# Fitting an antibody to CKI1

A phenylalanine stands at one end of a lysine-rich helix in our target, the histidine kinase CKI1 of Arabidopsis thaliana. With a neighbouring strand, this helix offers an antibody Fv a mixture of hydrophobic surface, charged side chains and accessible backbone.

Target sequence: RVLVVDDNFISRKVATGKLKKMGVSEVEQCDSGKEALRLVTEGLTQREEQGSVDKLPFDYIFMDCQMPEMDGYEATREIRKVEKSYGVRTPIIAVSGHDPGSEEARETIQAGMDAFLDKSLNQLANVIREIESK

Starting antibody: VH: QVQLVQSGAEVKKPGASVKVSCKASGYTFTSYYMHWVRQAPGQGLEWMGYINPSGGSTKYHQNFKDRVTMTRDTSISTAYMELSRLRSDDTAVYYCARELYSGEYYSAFDIWGQGTTVTVSS VL: DIVMSQSPSSLSASVGDRVTITCKSSQSVLYSSDNKNYLAWYQQKPGKSPKLLIYWASTRESGVPDRFSGSGSGTDFTLTISSLQPEDFATYYCQQWYDYPTFGQGTKLEIK

The predicted pose of the binder on its target:
Amino acid sequence: RVLVVDDNFISRKVATGKLKKMGVSEVEQCDSGKEALRLVTEGLTQREEQGSVDKLPFDYIFMDCQMPEMDGYEATREIRKVEKSYGVRTPIIAVSGHDPGSEEARETIQAGMDAFLDKSLNQLANVIREIESK
Amino acid sequence: QVQLVQSGAEVKKPGASVKVSCKASGYTFTSYYMHWVRQAPGQGLEWMGYINPSGGSTKYHQNFKDRVTMTRDTSISTAYMELSRLRSDDTAVYYCARELYSGEYYSAFDIWGQGTTVTVSS
Amino acid sequence: DIVMSQSPSSLSASVGDRVTITCKSSQSVLYSSDNKNYLAWYQQKPGKSPKLLIYWASTRESGVPDRFSGSGSGTDFTLTISSLQPEDFATYYCQQWYDYPTFGQGTKLEIK
């Protein structure tokens, strides 16, 4: 199960379509970093209450870097704080409309994101394969 | 055969609530977002919101967000739309509609329910 | 919300006529990353639910007769029916999906 986080409606829909074409049957979408944090937090709380030890609410999160109010870096930091209490770590892939500069690359690492992907999504399968090989 | 079958017509008084059901068949219910669209008599189509049946997450149009609740029961492949604090201008036909997924991209609503007429009168 | 404006609001035509319905969006519905216009056309007959005719501005849905065609890009779109049949008398709606869905007000096509 995958979460796509992007404030742009059509960007979310295009990403969802590509994931489904790759064989991902369950793709969740949300339009803000705050909603992403809420979904992860509630998912972890629900699984703990049901005794589903160490299961993640999402197998991957594709997090747009630039969003109003709570951007993707801040959302990732907040998710990592919540996950620390549960002893889990969801793969979070940074998504951006351009190649990262050195500052953006540093912020991706500091926020706790696991990989980077441009919005064309051409490298989507390669990024997933690299994460799973580790 | 892919189809969406909705619950029957409802007559309600102002201030009441209505809950319309939409039962899906012929496809994997949790793999497609479900939308709700209404049509007042003699009027055009108005989008109300959607639900992802997989996780139950929703997005509502601002005009309805204080009064609408969309839910689903995946065990019976059924989506629900509940509209509260009904007014006479909520009199409409309410449709469920499935997002088109052609194996590449989303682009339209390809399957619609038959519609549920809700009449709100004092 | 993206406002969709249709023209005309109604028209009368005879079987065999060629008709044109226009739709204008308040902002572009062309997505630059895939170069597609997220614009659909629906047909609705009285007492029936809408039926999808065209998506991506010009792609016919399966089972839709080739007398229906869509064209346009960006903000200006056209549905054309090249030779009207008796079953084509209905109301037609455009709808964008570049952002949360919105519909045109409809164009009622009546028999003359």
């Amino acid at each position: 199960r995958v979460l796509v986080v992007d404030d742009n409606f059509i960007s979310r829909k295009v990403a969802t379509g590509k994931l489904k074409k790759m064989g991902v049957s369950e793709v969740e979408q949300c339009d803000s970093g705050k909603e992403a944090l809420r979904l992860v937090t509630e998912g972890l709380t629900q699984r703990e209450e049901q005794g589903s030890v160490d299961k993640l609410p999402f197998d991957y999160i594709f997090m747009d870097c630039q969003m109003p109010e709570m951007d993707g870096y801040e959302a990732t930091r907040e998710i990592r704080k919540v996950e620390k209490s549960y002893g889990v770590r969801t793969p979070i892939i940074a998504v951006s409309g351009h190649d990262p500069g050195s500052e953006e690359a540093r912020e991706t690492i500091q926020a706790g994101m696991d990989a980077f992907l441009d919005k064309s999504l051409n490298q989507l399968a390669n990024v997933i394969r690299e994460i799973e090989s580790k | 055969q892919v189809q969406l079958v909705q619950s029957g017509a409802e007559v309600k008084k102002p201030g009441a609530s209505v809950k319309v059901s939409c039962k899906a068949s012929g496809y994997t219910f949790t793999s497609y977002y479900m939308h709700w669209v209404r049509q007042a008599p003699g009027q055009g189509l108005e989008w109300m919101g959607y639900i992802n049946p997989s996780g139950g997450s929703t997005k509502y149009h601002q005009n309805f967000k204080d009064r609408v609740t969309m839910t689903r029961d995946t065990s019976i492949s059924t989506a629900y739309m509940e509209l509260s604090r009904l007014r006479s201008d909520d009199t409409a036909v309410y449709y469920c509609a499935r997002e088109l997924y052609s194996g590449e991209y989303y682009s339209a609503f390809d399957i619609w329910g038959q519609g549920t007429t809700v009449t709100v009168s004092s | 919300d993206i406002v969709m404006s249709q023209s005309p609001s109604s028209l009368s035509a005879s079987v065999g006529d060629r008709v044109t319905i226009t739709c204008k969006s308040s902002q572009s519905v062309l997505y630059s990353s895939d170069n597609k216009n997220y614009l659909a056309w629906y047909q609705q007959k009285p007492g029936k639910s809408p039926k999808l005719l065209i998506y991506w501005a010009s792609t016919r849905e399966s089972g839709v007769p080739d007398r229906f065609s869509g064209s346009g890009s960006g903000t200006d779109f056209t549905l054309t029916i090249s030779s009207l049949q008796p079953e084509d008398f209905a109301t037609y709606y455009c709808q964008q999906w570049y952002d949360y869905p919105t519909f045109g007000q409809g164009t009622k096509l009546e028999i003359k």

Every structure and every effect on binding here is computed by a structure prediction model, not measured. Heavy-chain residues carry the prefix H:, light-chain residues L:, and target residues none. Numbering runs sequentially along each chain.

At the start, light-chain aromatics cover the hydrophobic F9 and I10. CDR-H3 lies along the helix, where H:E99 pairs with K13, while CDR-H1 and CDR-H2 meet the strand from E26 to Q29. Each design is built on the running best, initially this antibody.

## Design 1

The mutations H:T30K, H:Y101W and L:W97Y are together predicted to boost binding. In CDR-H1, the lysine forms a salt bridge with E26, where threonine had no stable partner. In CDR-H3, tryptophan rests against T16 and G17, giving up tyrosine's hydrogen bonds to the G17 and K21 backbone. In CDR-L3, the smaller ring only grazes F9. The salt bridge is a plausible source of the gain, but no mutation is isolated. All three carry forward.

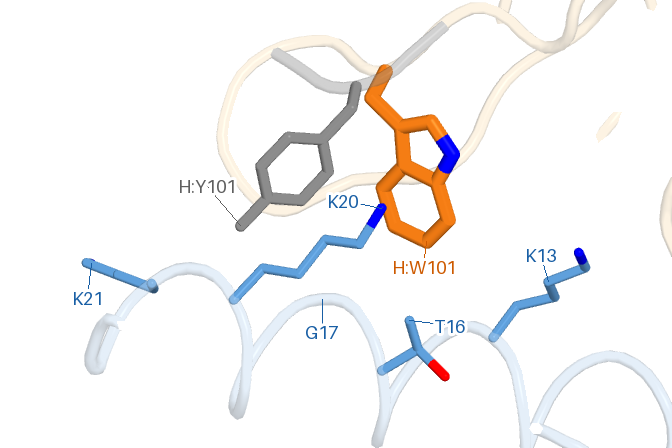
H:Y101W, with the old side chain gray, the new one orange, and target residues including T16, G17 and K20 blue. In every panel, a dashed line is a polar contact in that particular model; the discussion ignores those that don't recur across predictions.

## Design 2

H:W101Y, H:S102T and H:E104D, all in CDR-H3, leave predicted affinity about the same. Tyrosine keeps the T16 and G17 contacts and adds K20. The shorter aspartate moves the salt bridge from K21 to K18, and H:102 stays out of contact. With lysines close together, either acid may find a partner. The running best stays.

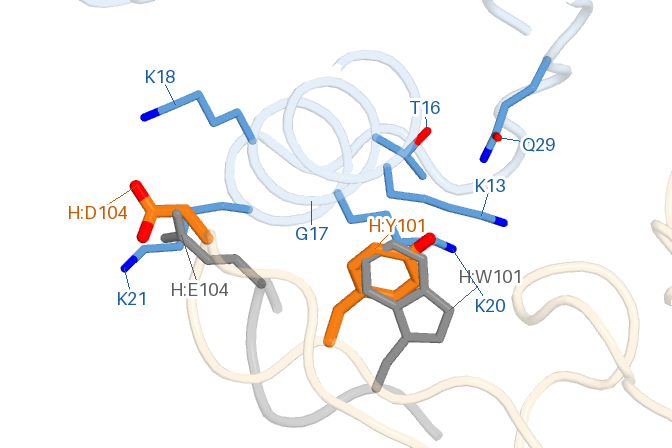
H:W101Y and H:E104D beside T16, G17, K18, K20 and K21.

## Design 3

Alone, H:L100G comes out level in the prediction. Neither leucine nor glycine at this CDR-H3 position contacts the target steadily, although nearby H:E104 loses its packing against K21. The leucine side chain appears dispensable, but the mutation is not kept.

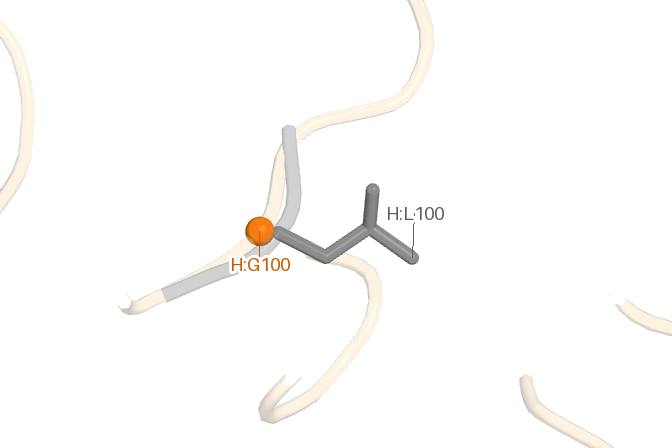
H:L100G, with no target residue near enough to draw.

## Design 4

With H:E104Q, L:D99Y and L:Y100M, predicted affinity is far lower, and the design is dropped. The model cannot place the antibody reliably, so we reason from the old contacts. Glutamine removes the charge that paired with K21. In CDR-L3, methionine replaces a tyrosine that lay against F9 and hydrogen-bonded to R12 and D31, while L:D99Y adds bulk at the edge of F9. Any of these could be responsible.

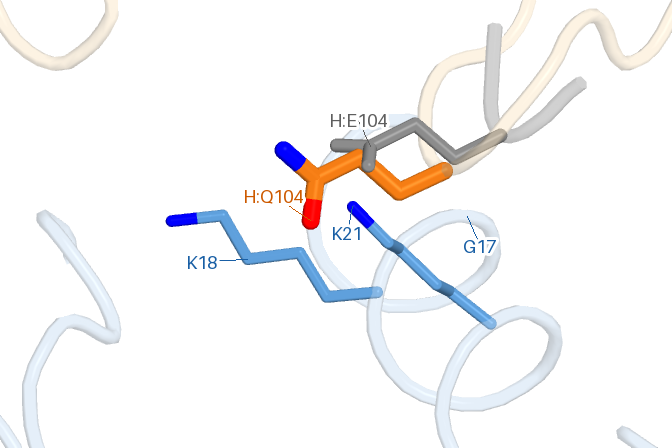
H:E104Q with G17, K18 and K21.

## Design 5

Combining H:Y33T, H:S57K and L:Y98I gives a design far inferior by the score, with no dependable binding arrangement. Previously, H:Y33 brushed K13, V27 and Q29, H:S57 in CDR-H2 hydrogen-bonded to E28, and L:Y98 covered I10. Lost aromatic surface may be the cause, or a long lysine may not fit where serine did, despite the nearby acid. None is retained.

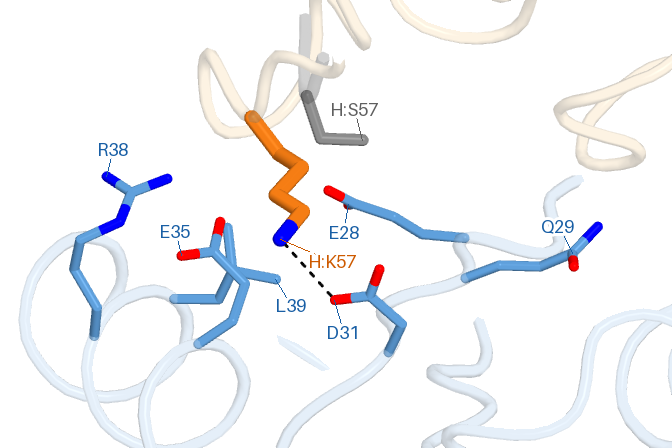
H:S57K with target residues including E28, Q29 and D31.

## Design 6

H:K30R, H:L100G, H:W101Y and L:P101Y come out ahead in the prediction. Arginine keeps the E26 salt bridge and also lies against that residue. The restored H:Y101 contacts G17 and K20 instead of T16 and G17, and H:G100 has no steady partner. In CDR-L3, tyrosine reaches F9, which proline did not.

Covering an exposed phenylalanine with another ring is an attractive explanation, especially as H:L100G alone made little difference, but the gain belongs to the set. This becomes the running best.

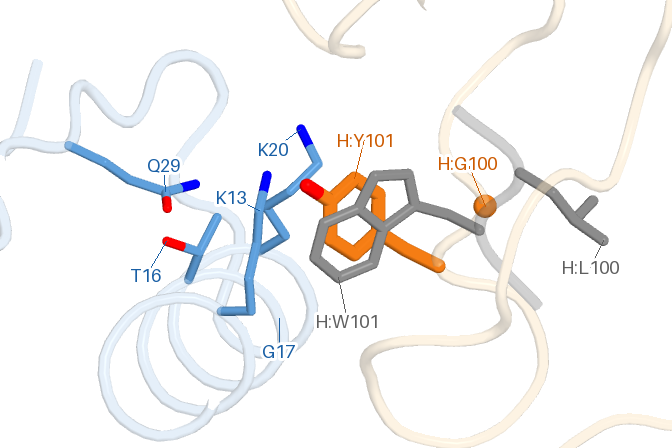
H:W101Y and H:L100G with K13, T16, G17, K20 and Q29.

## Design 7

The single CDR-H2 mutation H:N52H is predicted to diminish binding. Histidine keeps asparagine's hydrogen bond to the V27 backbone, but trades the one to E28 for packing against V27 and E28. The backbone of H:G55 to H:S57 now bonds to E28, while contacts from H:S54 to E26, H:Y105 to G17 and L:Y31 to S11 disappear. Such scattered losses suggest that the larger ring shifts the antibody. Asparagine stays.

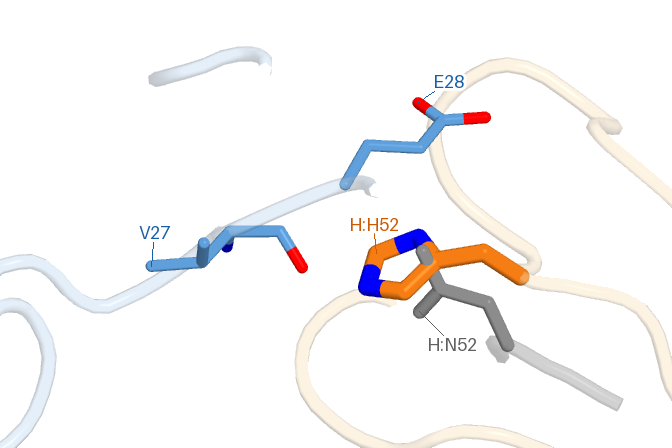
H:N52H next to V27 and E28.

## Design 8

Predicted binding holds steady under H:K59S and L:Y97W. Serine gives up the CDR-H2 salt bridge to D31, and tryptophan, like tyrosine, only skims F9 and I10. Elsewhere, H:Y101 gains hydrogen bonds to the G17 and K21 backbone, while H:S31 loses its bond to S25 and H:Y33 its backbone bond and packing with Q29. These changes may offset each other. Neither mutation is adopted.

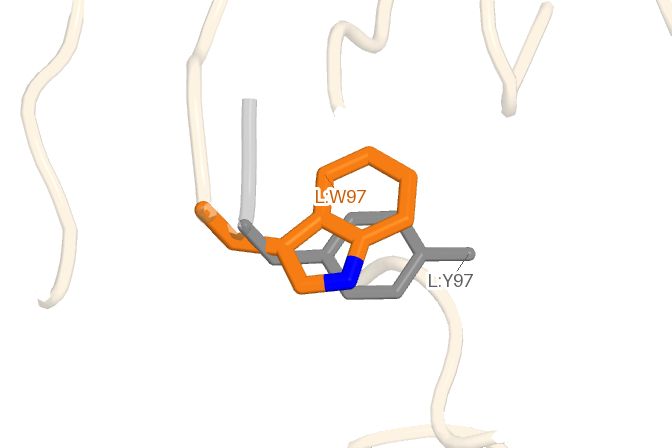
L:Y97W, with no target residue within drawing range.

## Design 9

H:R30K, H:S102T and L:Y97W roughly tie with the running best by the score and are set aside. Lysine loses arginine's hold on E26, H:102 remains free, and L:97 still touches F9 and I10 only lightly. The shifts at H:Y101, H:S31 and H:Y33 recur. The E26 salt bridge therefore seems unnecessary in this setting.

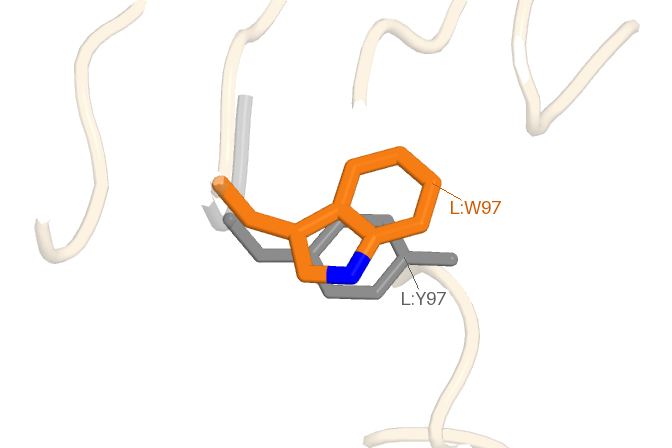
The L:Y97W site, without any target residue close enough to show.

## Design 10

H:S102T and L:Y97W on their own bring no appreciable change in predicted affinity. Threonine finds no stable contact, and the larger ring stays at the fringe of F9 and I10. Again, bonds to the helix backbone are gained as contacts with S25 and Q29 are lost, apparently an even exchange. The running best is unchanged.

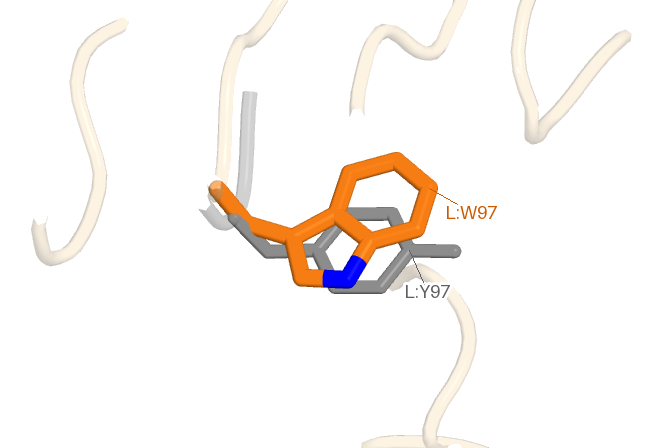
L:Y97W in close-up, with the target too distant to draw.

## Design 11

With H:S31D, H:S102T and H:S107V, predicted affinity is higher. In CDR-H1, aspartate keeps the backbone hydrogen bond to K20 but loses serine's bond to S25. Neither CDR-H3 position contacts the target steadily, before or after. Elsewhere, H:Y101 bonds to the G17 and K21 backbone, and H:E104 gains a backbone-to-backbone bond with K18. H:Y33 and H:N52 lose their bonds to the strand backbone.

The direct contacts do not explain the gain. An acid may suit the positive surroundings of K20, or the beta-branched threonine and valine may steady the loop. All three enter the running best.

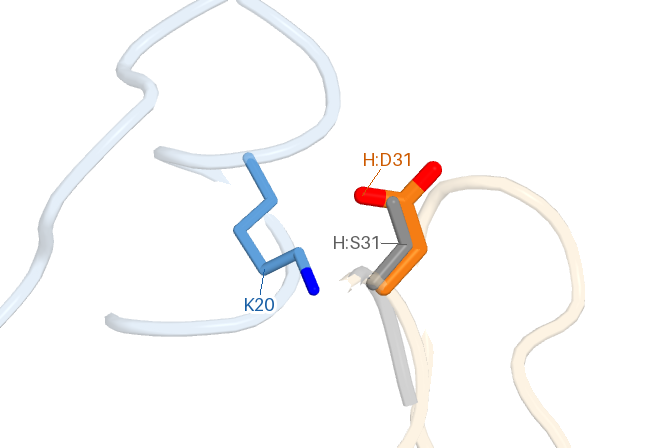
H:S31D near K20, with the old binder laid onto the new pose.

## Design 12

H:G103E is neither superior nor inferior by the score. Like glycine, glutamate at this CDR-H3 position only brushes K21. H:E104 loses its K21 salt bridge and K18 backbone bond, and H:Y105 its hydrogen bond to K18, while H:K59 gains a salt bridge to D31. Another acid here seems merely to redistribute interactions, and glycine stays.

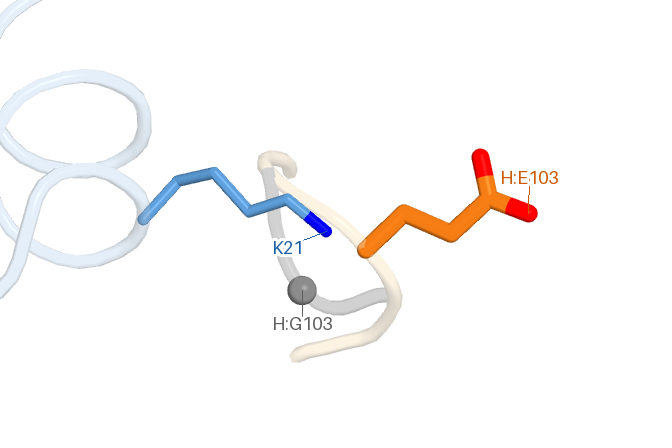
H:G103E beside K21.

## Design 13

H:E99W and L:S33E come out far behind in the prediction, with no trustworthy placement of the antibody. H:E99 had formed a salt bridge with K13, whereas L:S33 in CDR-L1 only grazed K119. Replacing a paired charge with a bulky neutral ring is the likelier cause, though the mutations are not separated. Both are discarded.

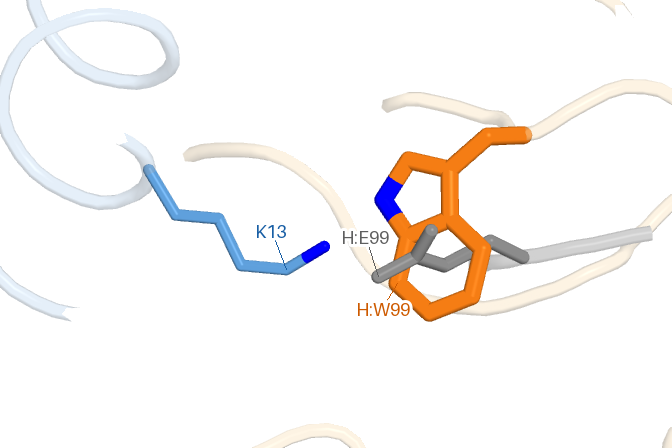
H:E99W with K13.

## Design 14

H:R30T, H:K59R and L:Y97W leave predicted binding essentially unchanged. In the running best, neither heavy-chain position has a stable target contact, and the replacements make none. Either ring at L:97 skims F9 and I10. These positions appear tolerant, and the mutations are not carried forward.

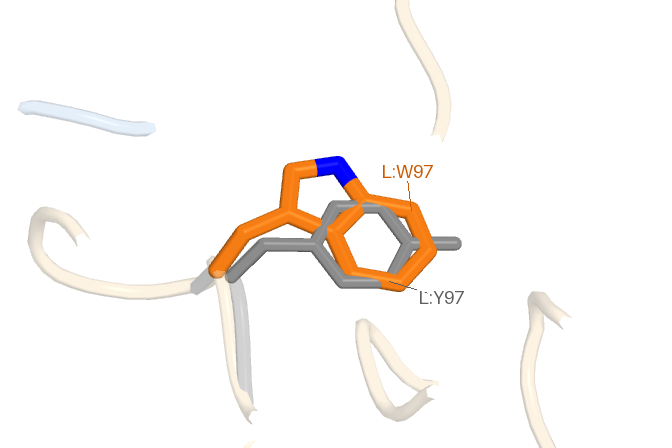
L:Y97W, with no target residue close enough to appear.

## What the predictions favor

The overall best is design 11, far ahead of the start in predicted binding. It carries H:T30R, H:S31D, H:L100G, H:S102T, H:S107V, L:W97Y and L:P101Y, and its interface is modelled with confidence.

Final antibody: VH: QVQLVQSGAEVKKPGASVKVSCKASGYTFRDYYMHWVRQAPGQGLEWMGYINPSGGSTKYHQNFKDRVTMTRDTSISTAYMELSRLRSDDTAVYYCAREGYTGEYYVAFDIWGQGTTVTVSS VL: DIVMSQSPSSLSASVGDRVTITCKSSQSVLYSSDNKNYLAWYQQKPGKSPKLLIYWASTRESGVPDRFSGSGSGTDFTLTISSLQPEDFATYYCQQYYDYYTFGQGTKLEIK

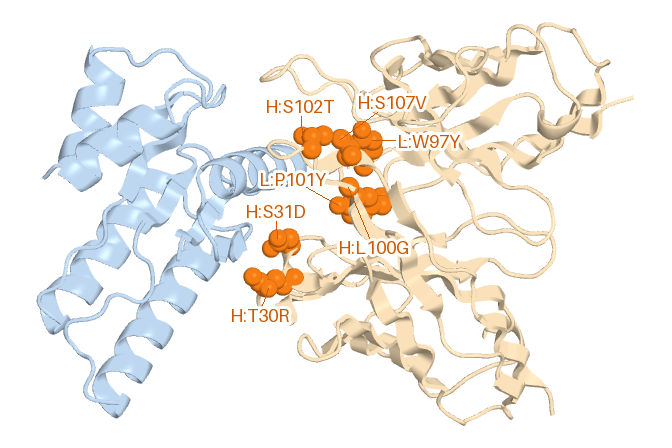
The final complex, with the target pale blue, the binder pale orange, and side chains that differ from the start as orange spheres.

The predictions favor aromatic cover at the hydrophobic end of the helix: L:Y100 and L:Y101 on F9, and L:Y31, L:Y38 and L:Y98 on I10. Tyrosine suits this patch because it can also hydrogen-bond to the adjacent S11, R12 and K13.

Along the rest of the helix, they favor acids facing lysines, with H:E99 at K13 and H:E104 at K18 and K21. Tyrosines fill the space between: H:Y101 and H:Y106 lie over G17, which has no side chain to obstruct them, H:Y105 meets K18, and H:Y33 links K13 and Q29. By the strand, compact asparagine is preferred to histidine at H:52.

H:30, H:59 and L:97 appear to allow some choice. Avoid the combinations that strip paired acids or interface tyrosines, since the largest predicted losses all include such mutations.